Interviewer: An isoleucine flanked by a glutamate and a phenylalanine marks this site on a short-chain dehydrogenase from Alcanivoracaceae.

The target sequence is: MKSLKGKVMVVVDGTSDVGVQMVRALAAEGAAVVVGYAECRVSAETLVDEIIHAGGQAVALRADARQRDDMTTLFSVVREIFGRLDVLVQRAGRSGQRMLVRMSPDARRQHVNALLGVIREALVRTSGLLTVVPTPGAAAAAWVPDHATQPLPAGVLARAVLPAPQALQ

The starting nanobody is: QVQLQESGGGLVQAGGSLRLSCAGSGRTSSPNMMAWFRQAPGKEREFVSSIRTSDGRTVYRDSVKGRFTIARDNAANAVYLQMNSLKPEDTAVYYCAAFSQNRFRFYWGQGTQVTVSS

Predicted complex (target, then binder):
């Protein structure tokens, strides 16, 4: 059965190469997926149409991850549409993005599957918002974001790791 | 199926006011949320405000808080956007939108032009 049925996911950089694969994989597992994008509306809407045609649930919402007003608005709208938000897949930092672009198709597929495994395991044990950074080489690690997104609710699996690599520059 | 018709756009001087209206038609329309978006020339369409149909809870983009008010008229099956203290930066095509959880998608109107001159 679909392991993520009834869950709501936001993929902030949903039109990036890894973002598209995450959106597809999450939707295939039964999640309702919000495809975030800053500039690529047609690509985001095309991906949504693909998912809906396959019997899944998705919606595209514009938000520039660098603009706090956009992100605050996005979270508010998602909660208005669905009444919940379970997982936020954040944008990888600059070095993480470079690593993701260089992955072979098989490595990328394995990375996405590992991220899904982390998400599934965390959601079994938590009832709050899980934040995930899709950083290569640490597929089992979950990143807890700073105050800009949301305080950690009780029961969120917090894997205390350093912020995404760009935060240590 | 769901048809949205905006009205009330036009030309107004800075500091002025406009009231946009959006009427929905459609025999099976039952949206979960009504919203206004806008698109300025050369920019992407952006969220402005929404109202949840079940309880009237509202969301506003920070740049319009205190100046814009969204309201729903259940009797008229309409949604309104009262725009006060308008600025040239508010110049855009304003789109009415409805989200249907049954269809899991947004439905859009054709848009109405708002032009704010200095």
């Amino acid at each position: 059965m679909k392991s993520l049925k009834g869950k709501v996911m936001v993929v902030v950089d949903g039109t990036s190469d890894v973002g598209v694969q995450m959106v597809r994989a999450l939707a295939a597992e039964g999640a309702a997926v919000v495809v975030g994008y800053a500039e690529c509306r047609v690509s985001a809407e095309t991906l949504v149409d693909e998912i809906i045609h396959a019997g899944g649930q998705a919606v595209a919402l514009r938000a520039d991850a660098r603009q706090r007003d956009d992100m605050t608005t996005l979270f508010s709208v998602v909660r208005e549409i669905f009444g919940r938000l379970d997982v936020l897949v954040q944008r990888a930092g600059r070095s993480g993005q470079r690593m993701l672009v260089r992955m072979s198709p098989d490595a990328r597929r394995q990375h996405v599957n590992a991220l899904l495994g982390v998400i599934r395991e965390a959601l079994v044990r938590t009832s709050g918002l899980l934040t995930v950074v899709p950083t290569p080489g640490a597929a089992a690690a979950a990143w807890v974001p700073d105050h800009a997104t949301q305080p950690l609710p009780a029961g969120v699996l917090a894997r205390a790791v350093l912020p995404a690599p760009q935060a240590l520059q | 199926q769901v048809q949205l018709q905006e009205s009330g756009g036009g030309l107004v001087q800075a500091g002025g006011s406009l009231r946009l209206s959006c009427a929905g038609s459609g025999r099976t329309s039952s949206p979960n949320m009504m919203a206004w978006f806008r698109q300025a020339p050369g920019k992407e369409r952006e969220f402005v405000s929404s109202i949840r149909t079940s309880d009237g809870r509202t969301v506003y983009r920070d740049s319009v808080k205190g100046r814009f008010t969204i309201a729903r008229d259940n009797a008229a099956n309409a949604v309104y956007l009262q725009m006060n203290s308008l600025k040239p930066e508010d110049t855009a095509v304003y789109y009415c939108a409805a989200f249907s959880q049954n269809r899991f998608r947004f439905y859009w109107g054709q848009g109405t032009q708002v032009t704010v001159s200095s």

How do they meet?

Designer: Every structure and outcome here is a computed prediction, untested by experiment. Numbering runs sequentially along each chain, without an antibody scheme. That isoleucine, target Ile81, touches binder Met33 in CDR1, the first binding loop, and Phe99 and Phe106 in CDR3. Two CDR2 arginines pair with target Glu80, and the binder's framework adds further contacts.

Interviewer: Each trial alters the binder and is compared with the baseline, the best design so far. What does p.Arg57Lys in CDR2 do?

Designer: It ranks higher and becomes the baseline. Lysine keeps arginine's salt bridge to target Glu80, while binder Arg52 loses its own. Binder Phe37 gains target Leu61, and binder Phe99 moves from target Ile81 to Phe82, so the benefit may lie in repacking.

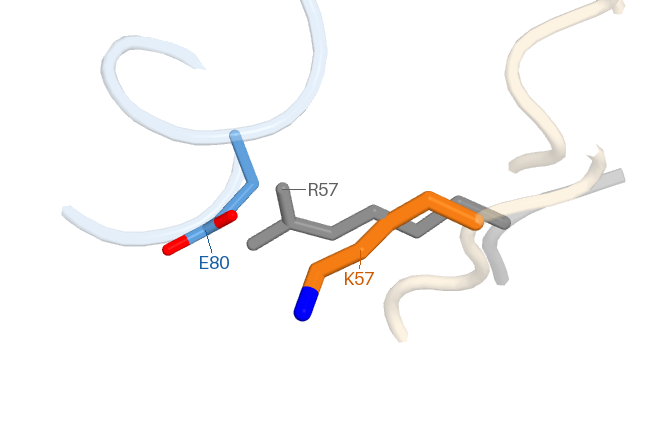
The p.Arg57Lys swap by target Glu80, with the old side chain gray, the new orange and the target blue. In every panel, a dashed line is a polar contact in that particular model; the discussion ignores those that don't recur across predictions.

Interviewer: And p.Met33Ile, p.Arg52Val and p.Phe106Tyr, one in each loop?

Designer: They rank far lower. No reliable complex emerges. The original residues touch target Ile81, the Glu80 backbone, and Val59, Leu61 and Phe82, respectively, so no one swap can be blamed.

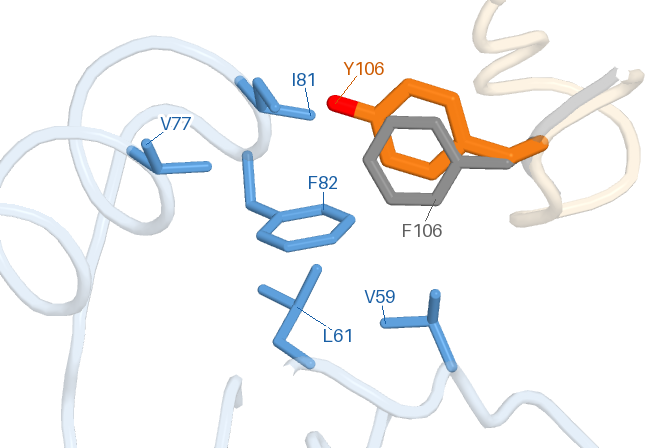
The p.Phe106Tyr swap among target Val59, Leu61, Val77, Ile81 and Phe82.

Interviewer: What about p.Lys57Val, p.Phe99His and p.Arg103Tyr?

Designer: They are predicted to diminish binding sharply. The binder's placement becomes uncertain. Valine cannot keep the salt bridge to target Glu80, and histidine may be too polar for target Phe82.

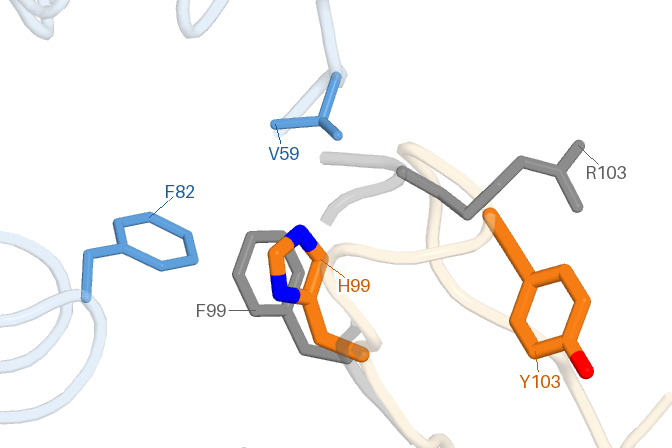
Swaps p.Phe99His and p.Arg103Tyr, overlaid on the baseline pose by target Val59 and Phe82.

Interviewer: How do p.Pro31Ile and p.Met33Asp in CDR1 fare with p.Arg103Ala in CDR3?

Designer: The modelled interface improves, and all three carry forward. Aspartate rests against target Ile81 as methionine does, while the other two positions have little contact before or after. Binder Arg52 regains its salt bridge to target Glu80, and binder Glu44 reaches target Tyr37. Those gains may help, but no swap earns individual credit.

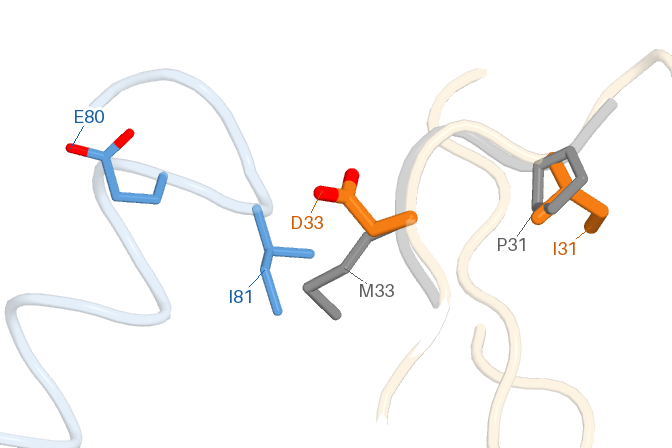
Swaps p.Met33Asp and p.Pro31Ile with target Glu80 and Ile81.

Interviewer: Within CDR3, what of p.Phe99Leu, p.Gln101Arg and p.Phe104Met?

Designer: That design ranks far lower. Leucine and methionine touch the same target residues as the rings they replace, and position 101 moves its hydrogen bond from the backbone of target Phe82 to that of Ile81. The contacts hardly explain the drop; perhaps flat rings fit this surface more snugly.

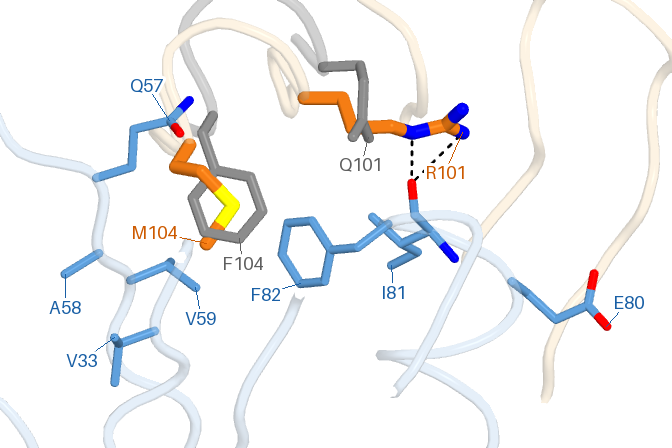
Swaps p.Phe104Met and p.Gln101Arg near target Gln57, Val59, Ile81 and Phe82.

Interviewer: What follows from p.Ser50Glu in CDR2 with p.Phe99Arg and p.Arg105His?

Designer: The modelled interface deteriorates severely. No dependable arrangement remains. In the baseline, binder Ser50 and Phe99 both lie against target Ile81, a nonpolar surface where these long, charged replacements may be costly to bury.

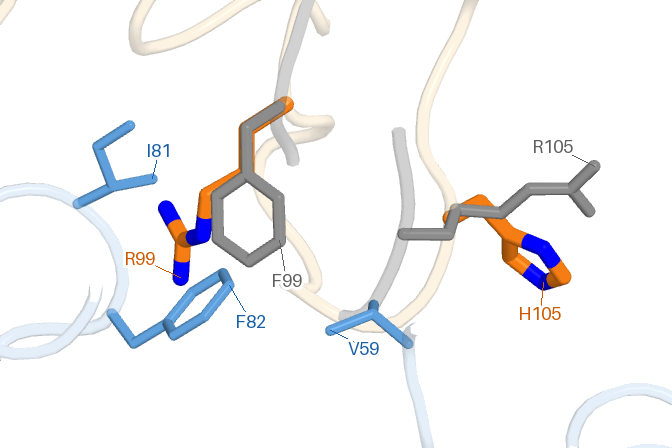
Swaps p.Phe99Arg and p.Arg105His, overlaid on the baseline pose by target Val59, Ile81 and Phe82.

Interviewer: And p.Thr53Leu alone, in CDR2?

Designer: The ranking is essentially unchanged, so the baseline stays. Neither side chain touches the target consistently, which probably explains the indifference.

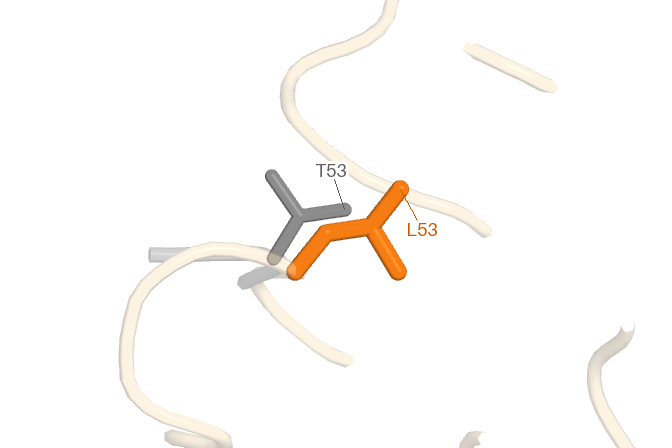
The p.Thr53Leu swap, with no target residue near enough to draw.

Interviewer: What happens with p.Asp33Arg?

Designer: It is predicted to diminish binding greatly. Yet arginine keeps the contact with target Ile81, leans on Glu80 and hydrogen bonds to its backbone. These contacts do not explain the loss, and they show that touching more need not mean ranking higher.

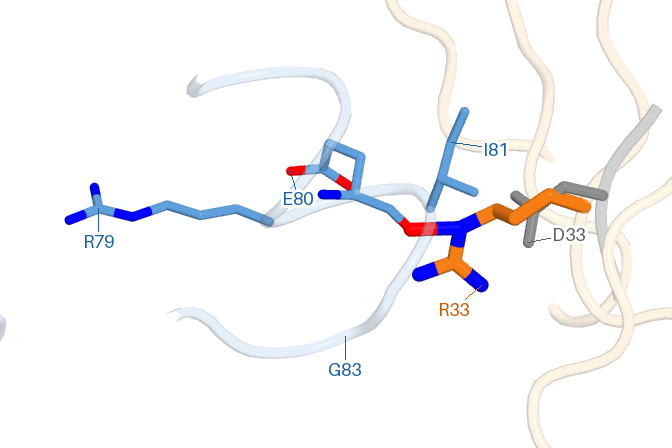
The p.Asp33Arg swap beside target Arg79, Glu80, Ile81 and Gly83.

Interviewer: How about p.Phe104Tyr?

Designer: It ranks far lower. The binder has no trustworthy placement. Its Phe104 normally nestles among target Ala32, Gln57, Ala58, Val59 and Phe82, where strands meet a helix. Tyrosine adds only a hydroxyl, suggesting that this largely nonpolar patch lacks either room or a hydrogen bond partner for it.

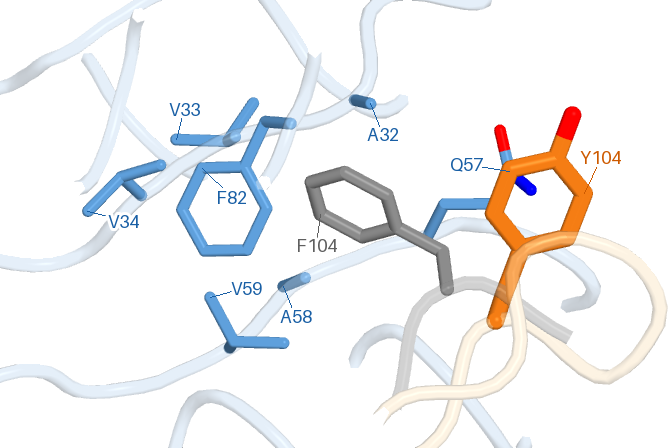
The p.Phe104Tyr swap, overlaid on the baseline pose by target Ala32, Gln57, Val59 and Phe82.

Interviewer: Take p.Ser50Phe, p.Phe104Pro and p.Arg105Tyr together.

Designer: The modelled interface deteriorates badly. With the complex unresolved, I can only infer why: proline removes the ring against target Val59 and Phe82 and constrains CDR3, while phenylalanine at 50 could crowd target Ile81.

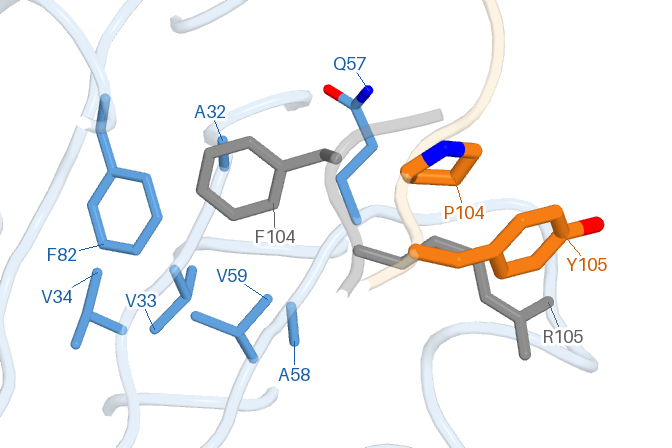
Swaps p.Phe104Pro and p.Arg105Tyr, overlaid on the baseline pose by target Ala32, Val59 and Phe82.

Interviewer: What does p.Ser50Pro do by itself?

Designer: It ranks far lower. Serine's contact with target Ile81 disappears, as does the salt bridge from binder Arg45 to target Glu45, although binder Phe106 gains Ile81. Proline lacks a backbone hydrogen bond donor and may distort the local fold.

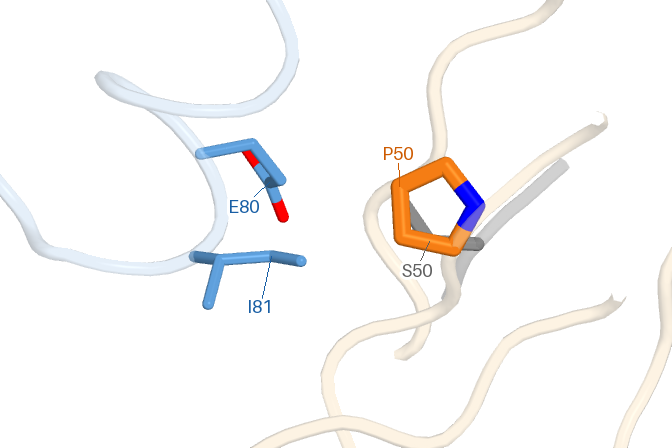
The p.Ser50Pro swap near target Glu80 and Ile81.

Interviewer: And p.Asp33Met, p.Arg52Asn and p.Ala103Asn?

Designer: They are predicted to diminish binding. The restored methionine still meets target Ile81, and binder Asn103 merely grazes target Ile52. Binder Asn52, short and neutral, loses the salt bridge to target Glu80. That plausibly contributes, alongside lost framework contacts with target Leu61 and Tyr37.

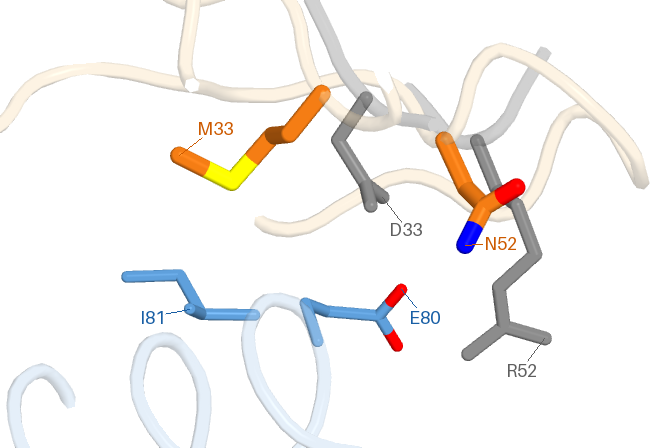
Swaps p.Asp33Met and p.Arg52Asn beside target Glu80 and Ile81.

Interviewer: Where do p.Ser50Tyr, p.Phe104Leu and p.Arg105Val rank?

Designer: Far lower than the baseline. No convincing docking remains. Leucine is hydrophobic but may not cover the patch around target Ala58 and Phe82 as phenylalanine does. The bulk at binder position 50 could equally be responsible.

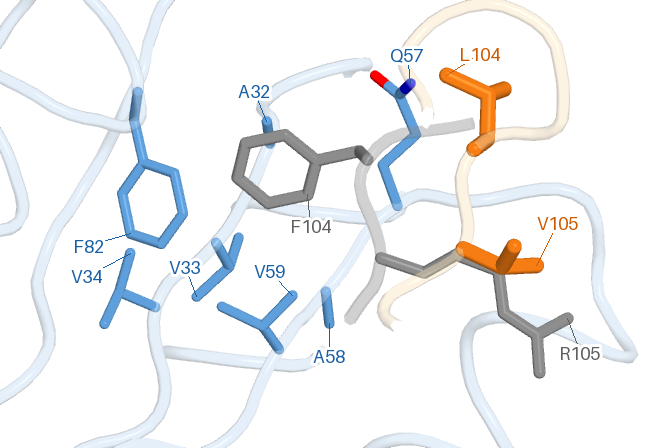
Swaps p.Phe104Leu and p.Arg105Val, overlaid on the baseline pose by target Ala58, Val59 and Phe82.

Interviewer: What about p.Ser50Ile, p.Phe99Gln and p.Arg105Phe?

Designer: Predicted binding diminishes steeply. The binder's position is uncertain. Glutamine replaces the ring against target Ile81 and Phe82 with a polar amide, and isoleucine may overfill serine's space. Binder Arg105 only brushes target Val59 beforehand.

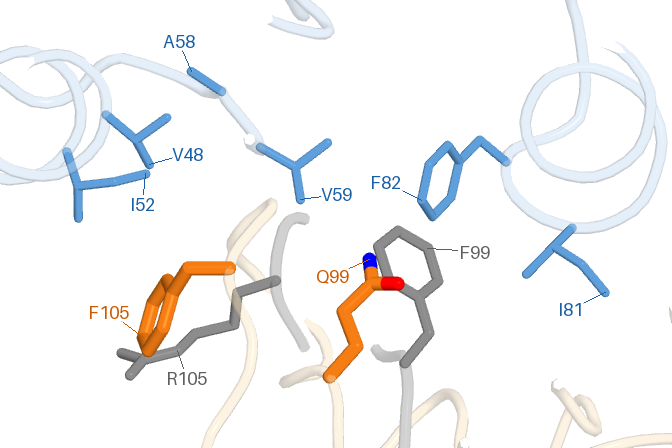
Swaps p.Phe99Gln and p.Arg105Phe with target Ile52, Val59, Ile81 and Phe82.

Interviewer: How do p.Thr53Leu, p.Phe99Tyr and p.Gln101Lys fare?

Designer: They are predicted to boost binding, and all join the baseline. Tyrosine keeps a ring against target Ile81 and Phe82, and binder Phe106 gains Ile81. Binder Lys101 gives up glutamine's hydrogen bond to the target Phe82 backbone, Leu53 makes no lasting contact, and Arg45 loses its salt bridge. Better aromatic packing may outweigh those losses, though the contributions cannot be separated.

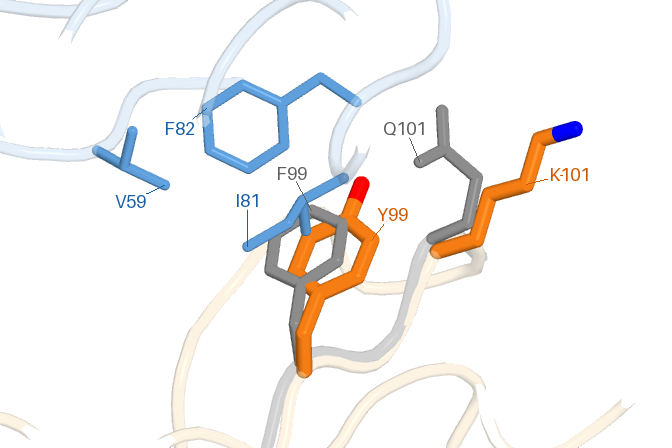
Swaps p.Phe99Tyr and p.Gln101Lys near target Val59, Ile81 and Phe82.

Interviewer: What comes of p.Lys57His, p.Val59His and p.Asn102Leu?

Designer: The modelled interface deteriorates greatly. The partners find no reliable fit. Binder Lys57 and Val59 both contact target Glu80 in the baseline, and histidine, mostly neutral, is probably a poor substitute in lysine's salt bridge.

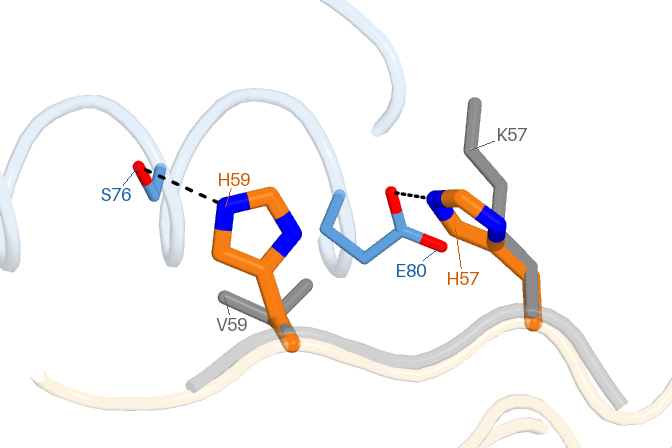
Swaps p.Val59His and p.Lys57His by target Ser76 and Glu80.

Interviewer: And p.Asp33Val?

Designer: It ranks far lower. Valine touches target Glu80 as well as Ile81, but the binder shifts, gaining polar contacts while its Phe37 and Glu44 lose their packing against target Leu61 and Tyr37. Position 33 may therefore influence how the whole nanobody sits.

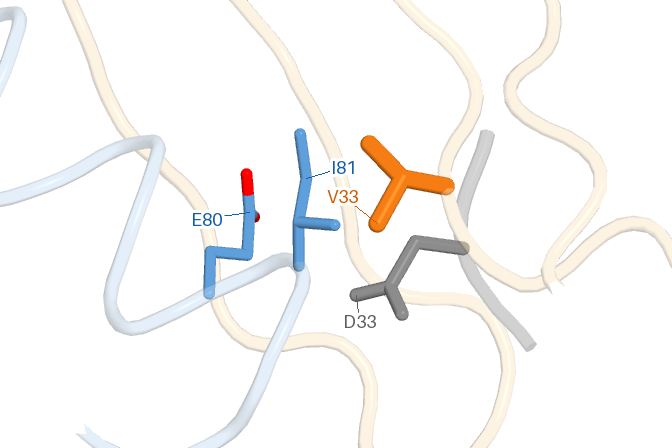
The p.Asp33Val swap beside target Glu80 and Ile81.

Interviewer: What of p.Asp33Trp, p.Ser50Leu and p.Phe104Ile?

Designer: They are predicted to diminish binding severely. No credible complex results. Two larger side chains may compete for space at target Ile81, while isoleucine removes the ring from the patch around target Phe82.

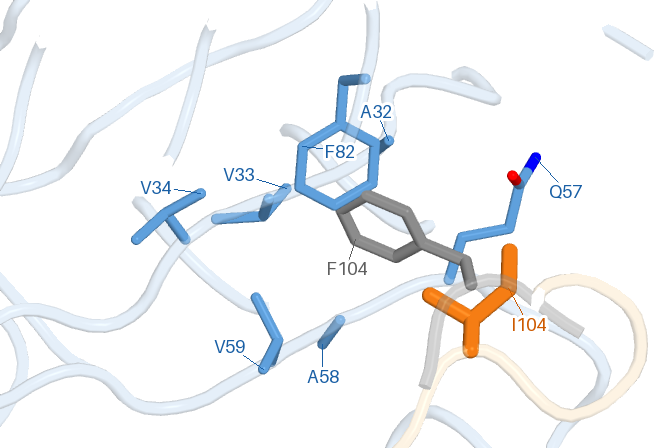
The p.Phe104Ile swap among target Ala32, Gln57, Ala58, Val59 and Phe82.

Interviewer: Which design is best overall?

Designer: The one carrying p.Pro31Ile, p.Met33Asp, p.Thr53Leu, p.Arg57Lys, p.Phe99Tyr, p.Gln101Lys and p.Arg103Ala. It ranks far higher than the start, and its interface is predicted with confidence.

Its sequence is: QVQLQESGGGLVQAGGSLRLSCAGSGRTSSINDMAWFRQAPGKEREFVSSIRLSDGKTVYRDSVKGRFTIARDNAANAVYLQMNSLKPEDTAVYYCAAYSKNAFRFYWGQGTQVTVSS

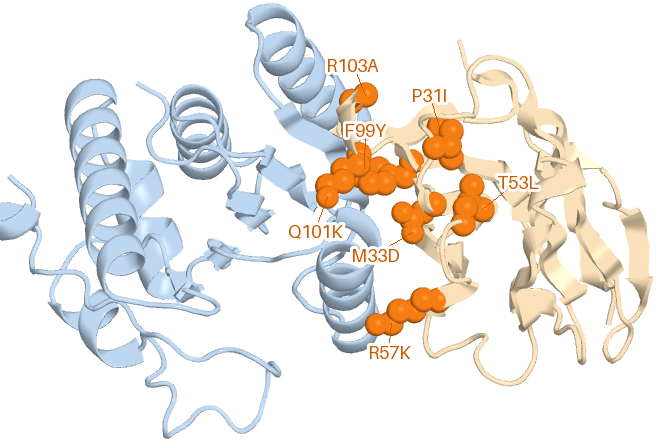
The final complex, with the target pale blue, the binder pale orange and side chains differing from the start as orange spheres.

Interviewer: So what does this target want from a binder?

Designer: The predictions favor aromatic rings over target Ile81, Phe82 and the neighboring strands: tyrosine or phenylalanine at binder position 99, and phenylalanine at 104 and 106. The evidence is cleanest at 104, where even tyrosine ranks far lower. Beside target Ile81, they favor binder Asp33 and the small Ser50.

They also favor positive charge facing the target's acidic residues, with binder Arg52 and Lys57 at target Glu80. In the framework, Arg61 pairs with target Asp69 and Asp70, Glu44 pairs with target Arg41, and binder Phe37 and Phe47 add packing, though no trial varies those positions.

The swaps to avoid, as modelled, are arginine or valine at 33, proline at 50 and every replacement tried at 104. Bulk at 50, nonaromatic residues at 99 and loss of charge at 52 or 57 also look unfavorable, but that evidence comes only from combined swaps.